# Fitting a nanobody to a peptidase S12 Pab87-related domain

The surface this nanobody covers is a patch of strands and loops where acidic side chains lie beside aromatic and aliphatic ones. It belongs to a peptidase S12 Pab87-related C-terminal domain-containing protein from a Gammaproteobacteria bacterium, and the sequence shown may be just one domain. Every structure and binding effect described here is computed, not measured.

Target sequence: MEQELRAVAKLSAEQLSRFAGAYEMPEYETFNVRVVGDYLEMASGSFDPPMMVLPKGSTEFFSVDDGEIVTFDVEGEEVLGFEVWSLRAERVRQ

Starting nanobody: EVQLVESGGGVVQPGGSLRLSCVASRITGPLPAMAWYRQTPGNQRDWLATITVDGRANYADSVKGRFTVSRDNAKNTVYLQMNSLRPEDTALYYCRDKIYRYWGQGTLVTVSS

Here is the predicted structure of the unmutated complex.
Amino acid sequence: MEQELRAVAKLSAEQLSRFAGAYEMPEYETFNVRVVGDYLEMASGSFDPPMMVLPKGSTEFFSVDDGEIVTFDVEGEEVLGFEVWSLRAERVRQ
Amino acid sequence: EVQLVESGGGVVQPGGSLRLSCVASRITGPLPAMAWYRQTPGNQRDWLATITVDGRANYADSVKGRFTVSRDNAKNTVYLQMNSLRPEDTALYYCRDKIYRYWGQGTLVTVSS
């Protein structure tokens, strides 16, 4: 059997915290990303249930809801944005 | 405020087909990524399919090969073509936008002989 696909990576709270913040998706809305334990929650709008995303790698996450991949755009220590659903969101001021 | 209205549900025999529609209104930008869910009494909503803005689709294993999601951006509408229906597909079907996270009211599908 080839190497088993294990989607969940372990990231520290410090590693996760760099992704927290607001991200603007042009023509749509701002997404808010926050750390919850060992994963991230992402939501547009203040009252919707957040999307739970688990680490797949150092900058890639997957949605437990529908398996979509969220890829954060990192340059050095800077988190610039993310991509999901074939759309891009840009980090709003740090 | 965005409104989502599902339609096309009904009663159908096993092996039959139905096409569901979800029309979005009061939307100010392009229709975002959309998903279909279903729910039976006493259970959580189950994800079925997601379609991205550019038309790429993903499916839950339980419906893959039988259900097809599509979209018509000019009409702010998404569709769920359901083929080879089984009694276990009986449920209330919902659409949902993935960005604003609104739900529709649902449309009932009953598969019964």

Numbering runs sequentially along each chain and follows no antibody scheme. Mutations are always in the binder, and each variant is built on, and compared with, the best design so far.

## 1. D54->E

Binder D54, in CDR2, hydrogen bonds to target S86. How would D54->E change engagement with the target?

Prediction: It weakens engagement greatly. The complex can no longer be modelled reliably. Glutamate keeps the charge but adds a carbon, so it may overshoot the serine.

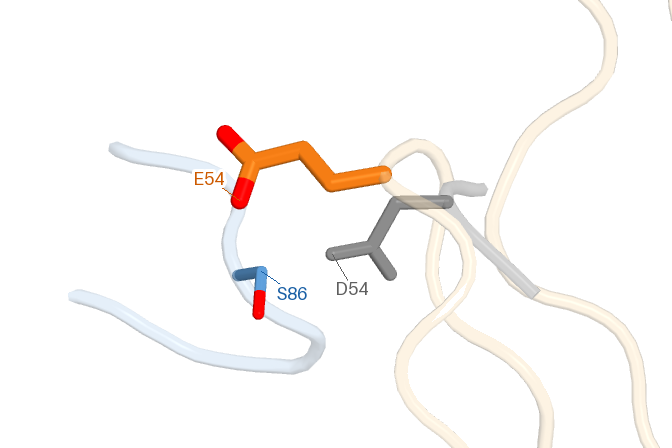
D54->E beside target S86, with the old side chain in gray, the new one in orange and target residues in blue. These views use one predicted model apiece and draw its polar contacts as dashes; the text follows the consensus of the predictions, so the two can differ.

## 2. G55->Y

Binder G55, in CDR2, has no lasting contact with the target. Is G55->Y a downgrade?

Prediction: No, essentially a lateral move, and G55 stays. The tyrosine finds no steady partner, and binder V53 loses contact with target L87. The ring probably sits outside the interface.

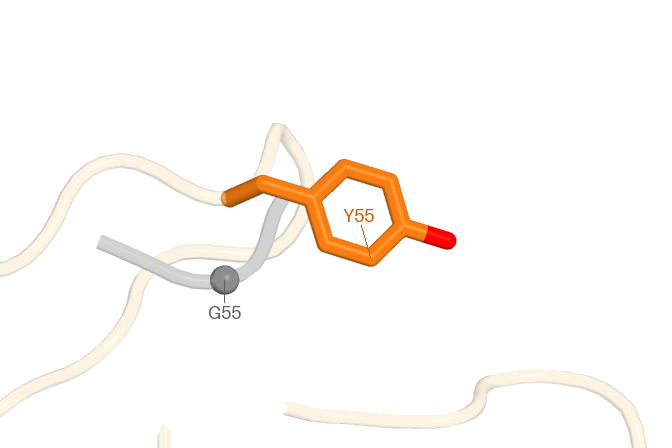
G55->Y, with no target residue near enough to draw.

## 3. L31->E and Y100->N

Binder L31, in CDR1, grazes target Y28, while Y100, in CDR3, rests against target Y28 and E29. With L31->E and Y100->N, is binding better, worse or the same?

Prediction: Worse, and the binder's placement becomes uncertain. Adding an acid near an acidic surface could hurt, as could removing a ring, but the pair cannot tell us which matters.

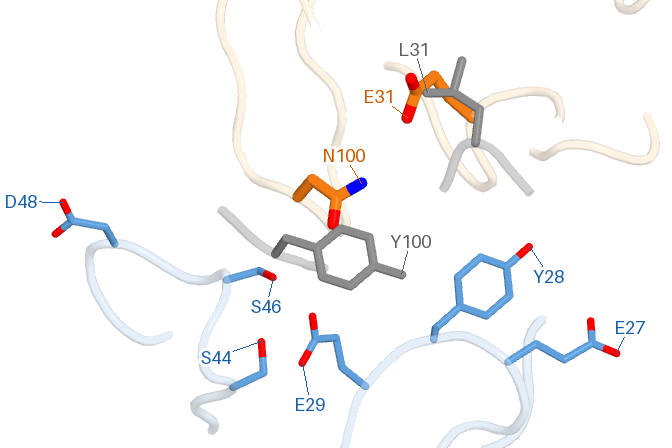
Y100->N and L31->E with target E27, Y28, E29, S44, S46 and D48.

## 4. P30->M

Binder P30, in CDR1, lies against target Y28. Does P30->M favor binding or disfavor it?

Prediction: It strongly disfavors it, leaving no dependable model of the complex. Proline restrains the backbone and stacks well on aromatic rings, and flexible methionine may be a poor substitute in both roles.

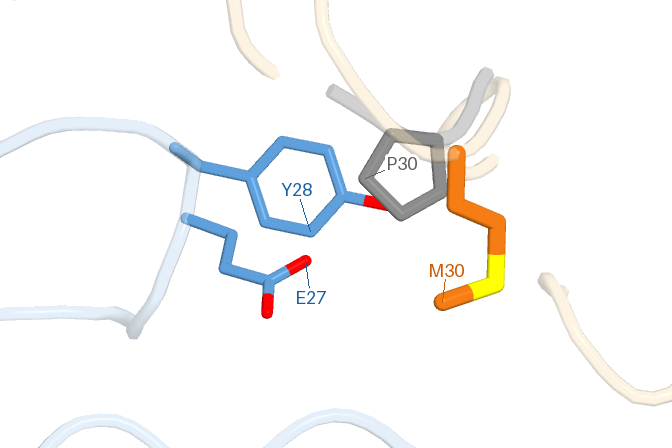
P30->M near target E27 and Y28.

## 5. L31->R and R56->A

Binder L31 brushes target Y28, and R56, in CDR2, forms a salt bridge with target E68. After L31->R and R56->A, does the binder attach better?

Prediction: No, it attaches less well, and its position is unclear. Alanine cannot make the salt bridge, a plausible cost, though the arginine at 31 may share the blame.

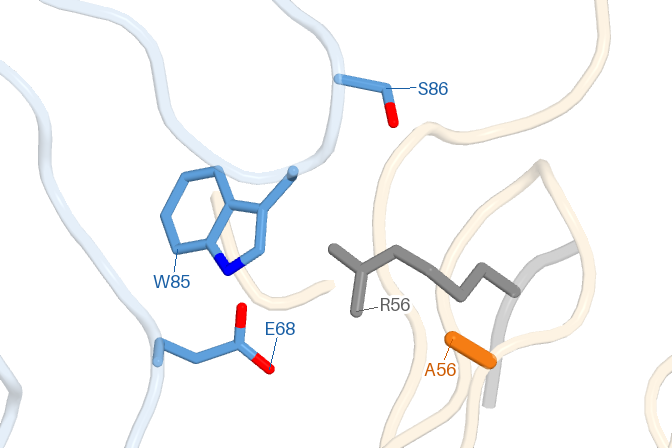
R56->A with target E68, W85 and S86.

## 6. R56->H and Y102->F

Binder R56 pairs with target E68, whereas Y102, in CDR3, makes no consistent contact. Would you keep the variant with R56->H and Y102->F, or drop it?

Prediction: Drop it; binding suffers, and no trustworthy arrangement emerges. Histidine is shorter than arginine and mostly uncharged. Both variants lacking R56 fare worse, hinting that its charge or reach matters here, but each carries a second mutation.

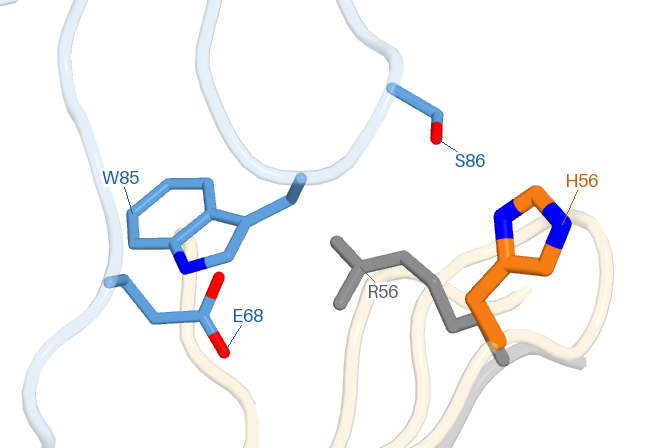
R56->H with target E68, W85 and S86.

## 7. A33->P

Binder A33, in CDR1, touches target W85. What does A33->P do to engagement?

Prediction: It strengthens engagement greatly, and this becomes the best design so far. P33 contacts both target W85 and L87, and binder L31 gains a backbone hydrogen bond to target Y28. Proline likely fills more of this hydrophobic spot while holding the loop in a useful shape.

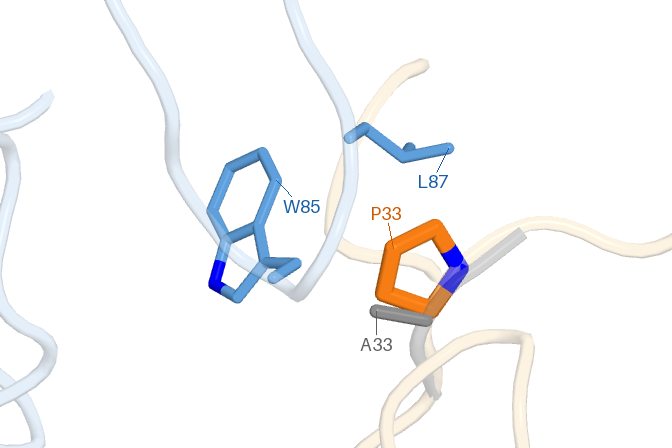
A33->P beside target W85 and L87.

## 8. Y100->H

In the design carrying P33, binder Y100 leans on target E29. Should Y100->H count as a downgrade?

Prediction: No, it comes out about level, so Y100 stays. Histidine keeps the contact with target E29, suggesting that a smaller ring can do the same job.

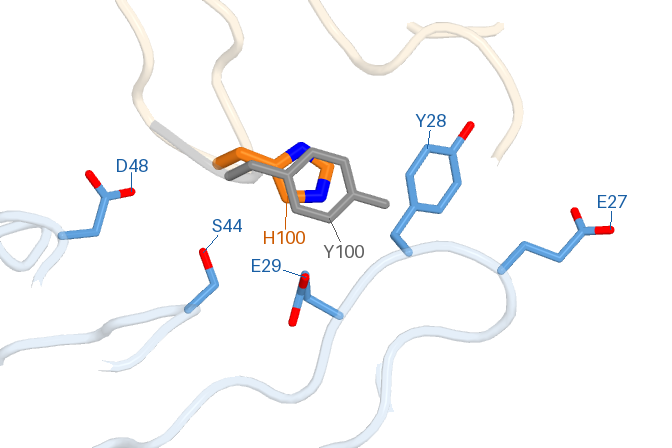
Y100->H among target E27, Y28, E29, S44 and D48.

## 9. T52->R

Binder T52, in CDR2, sits against target W85. Is T52->R better, worse or the same for binding?

Prediction: Better, and R52 joins P33 in the best design so far. The arginine keeps the W85 contact and adds a salt bridge to target E68. Binder V53 and D54 now press against target S86, and binder N58 hydrogen bonds to the backbone of target D66. Arginine seems suited to lying along a tryptophan while its charged tip reaches an acid.

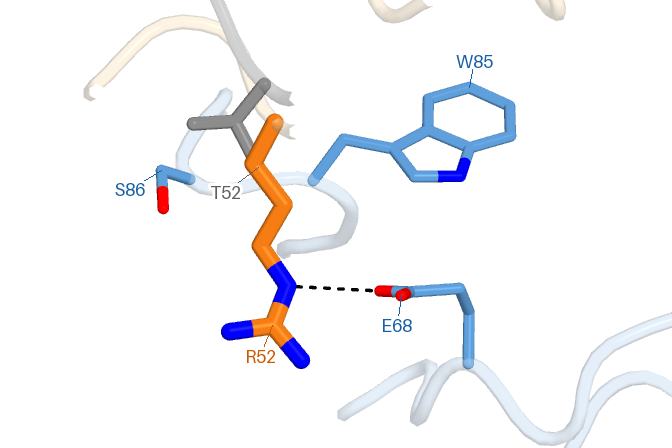
T52->R with target E68, W85 and S86.

## 10. N58->R

Binder N58, in CDR2, hydrogen bonds to the backbone of target D66. Does N58->R favor binding or disfavor it?

Prediction: Neither, it seems, and N58 stays. R58 keeps that bond and lies against target E68, forming a salt bridge. However, binder T50 loses its contacts with target D66 and E68, and binder L31 loses its bond to target Y28. The gains and losses may cancel.

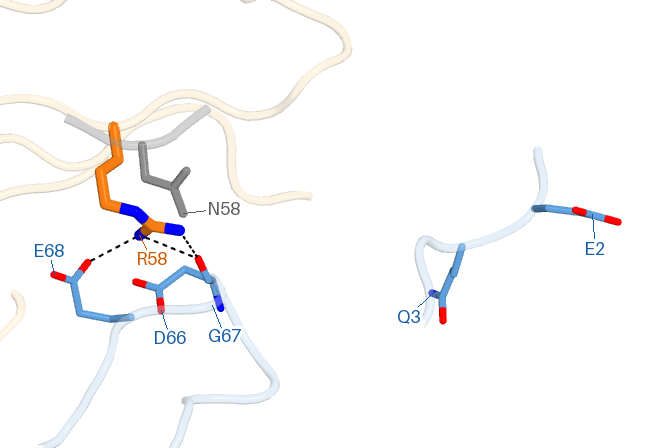
N58->R with target E2, Q3, D66, G67 and E68.

## 11. V53->I

Binder V53, in CDR2, nestles against target S86 and L87. Does the binder attach better after V53->I?

Prediction: No, it attaches less well. I53 touches only L87. Binder R52 picks up contact with target S86, but binder D54 no longer rests on that serine, T50 leaves target E68, and N58 loses its bond to target D66. One extra carbon may be enough to shift CDR2.

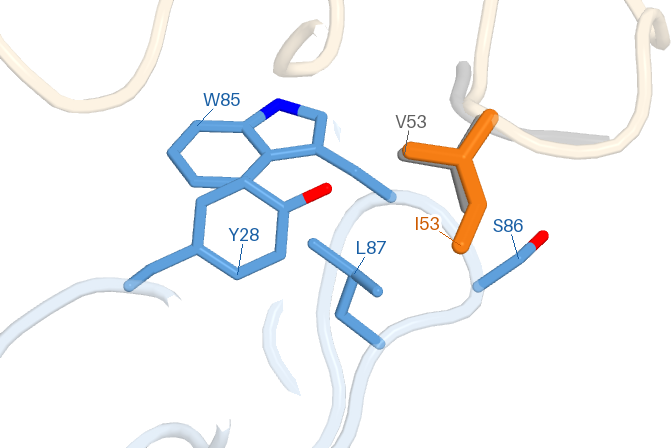
V53->I with target Y28, W85, S86 and L87.

## 12. G29->S

Binder G29, in CDR1, only skims target E27. Would you keep G29->S or drop it?

Prediction: Either way; binding doesn't appreciably shift, and the best design so far retains G29. The serine reaches target Y28, but so small a contact apparently adds little.

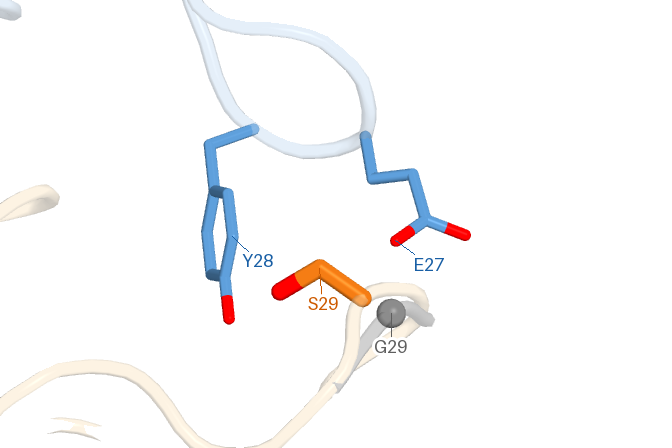
G29->S near target E27 and Y28.

## 13. P32->W

Binder P32, in CDR1, rests on target Y28. How would P32->W alter engagement?

Prediction: It weakens engagement sharply. Tryptophan still touches target Y28, and binder Y100 gains a hydrogen bond to that residue's backbone. Yet binder T50 and D54 lose their packing against target E68 and S86, respectively. The bulky ring may tilt the binder, and losing proline may loosen CDR1.

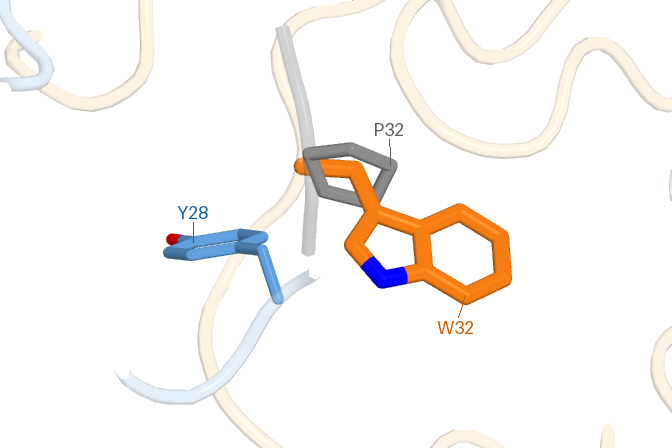
P32->W beside target Y28.

## 14. G29->S and R101->Q

Binder G29 skims target E27, and R101, in CDR3, now only grazes target F47 and P49. Is combining G29->S with R101->Q a downgrade?

Prediction: No, an upgrade, and both mutations enter the best design so far. S29 contacts target Y28, and Q101 hydrogen bonds to the backbone of target P49. Since G29->S alone makes little difference, the gain probably comes from R101->Q or from the combination. The shorter, neutral glutamine may meet that backbone more easily.

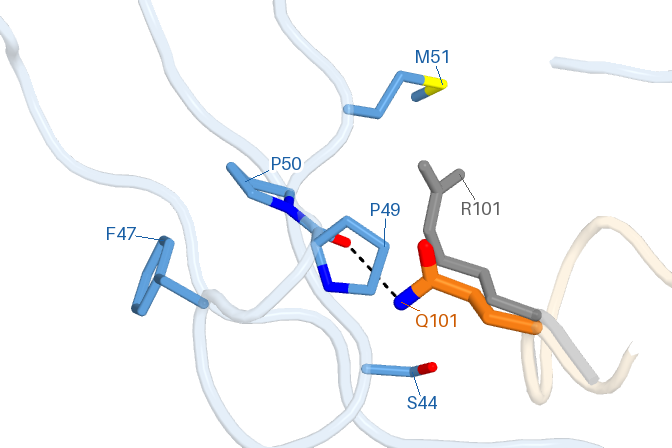
R101->Q with target S44, F47, P49, P50 and M51.

## 15. T50->N

Binder T50, in CDR2, hydrogen bonds to target D66 and touches target E68. Is T50->N better, worse or the same?

Prediction: Worse. N50 hydrogen bonds to both acids and lies against D66, so the contacts do not explain the decline. Perhaps compact, branched threonine simply fits better.

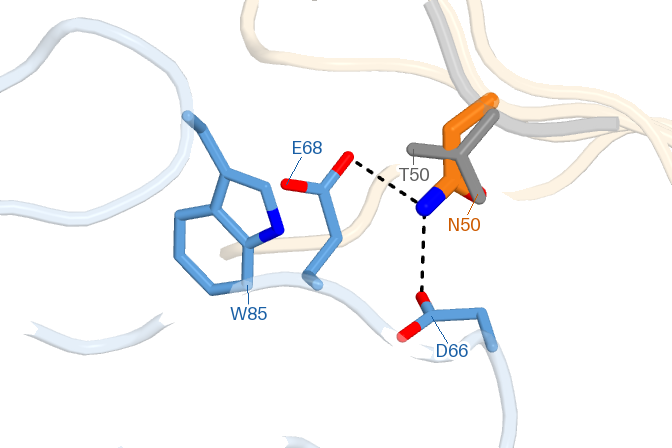
T50->N with target D66, E68 and W85.

## 16. T50->H and Y100->L

Binder T50 meets target D66 and E68, and binder Y100 meets target E29. Do T50->H and Y100->L together favor binding or disfavor it?

Prediction: They disfavor it. H50 touches and hydrogen bonds to both acids, L100 keeps the E29 contact, and binder R96 gains a salt bridge to target D65. Binder N58, however, loses its bond to target D66. Crowding at 50 would fit the asparagine result too, but the leucine could also be responsible.

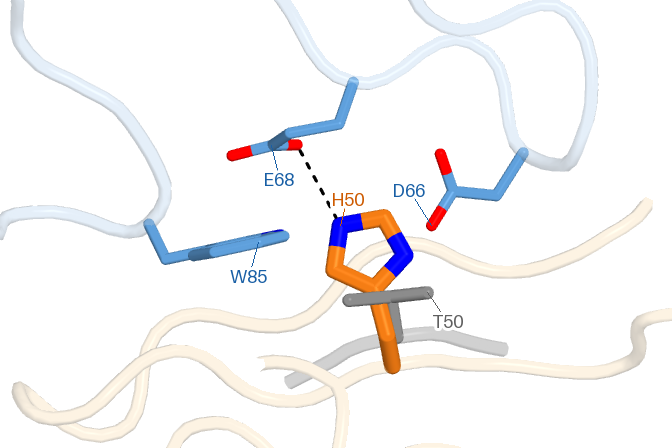
T50->H with target D66, E68 and W85.

## What this target wants

The best design overall carries G29->S, A33->P, T52->R and R101->Q. It is predicted to bind far better than the starting nanobody, with a confidently modelled interface.

Final nanobody: EVQLVESGGGVVQPGGSLRLSCVASRITSPLPPMAWYRQTPGNQRDWLATIRVDGRANYADSVKGRFTVSRDNAKNTVYLQMNSLRPEDTALYYCRDKIYQYWGQGTLVTVSS

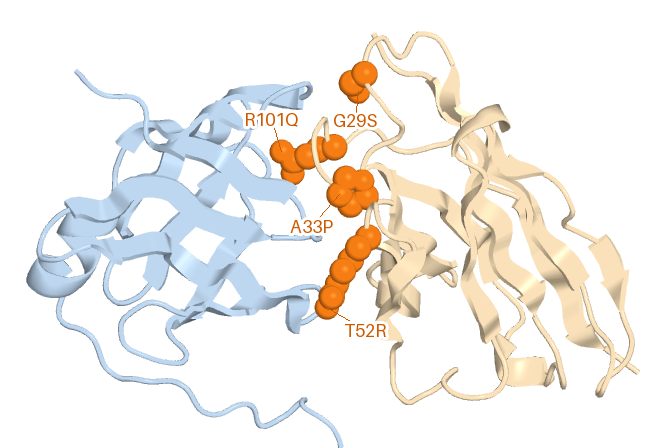
The final complex, with the target in pale blue, the binder in pale orange and the changed side chains as orange spheres.

The predictions favor compact, rigid residues in CDR1: binder P30 and P32 against target Y28, and P33 against target W85 and L87. In CDR2 they favor valine at 53 and the short aspartate at 54, both beside target S86.

Around the target's acids, they favor well-placed positive charges and small polar groups. Binder R52 pairs with target E68 and K98 with target D65 and D66, while both also lie against target W85. Binder T50 and N58 hydrogen bond to target D66, and R56 finishes bonded to target S86.

In CDR3, glutamine appears to suit position 101, and position 100 tolerates tyrosine or histidine. Binder I99 covers target Y28, E29, F31 and W85, and framework residues Y37, W47 and K64 meet target D65, D66 and E2, respectively. Like K98, these four are never varied, so their importance is inferred from contacts alone.

The predictions argue against replacing the prolines at 30 and 32 with larger residues, or enlarging positions 50, 53 and 54. Extra hydrogen bonds and salt bridges seem to pay off only when the neighboring contacts survive, and not always then.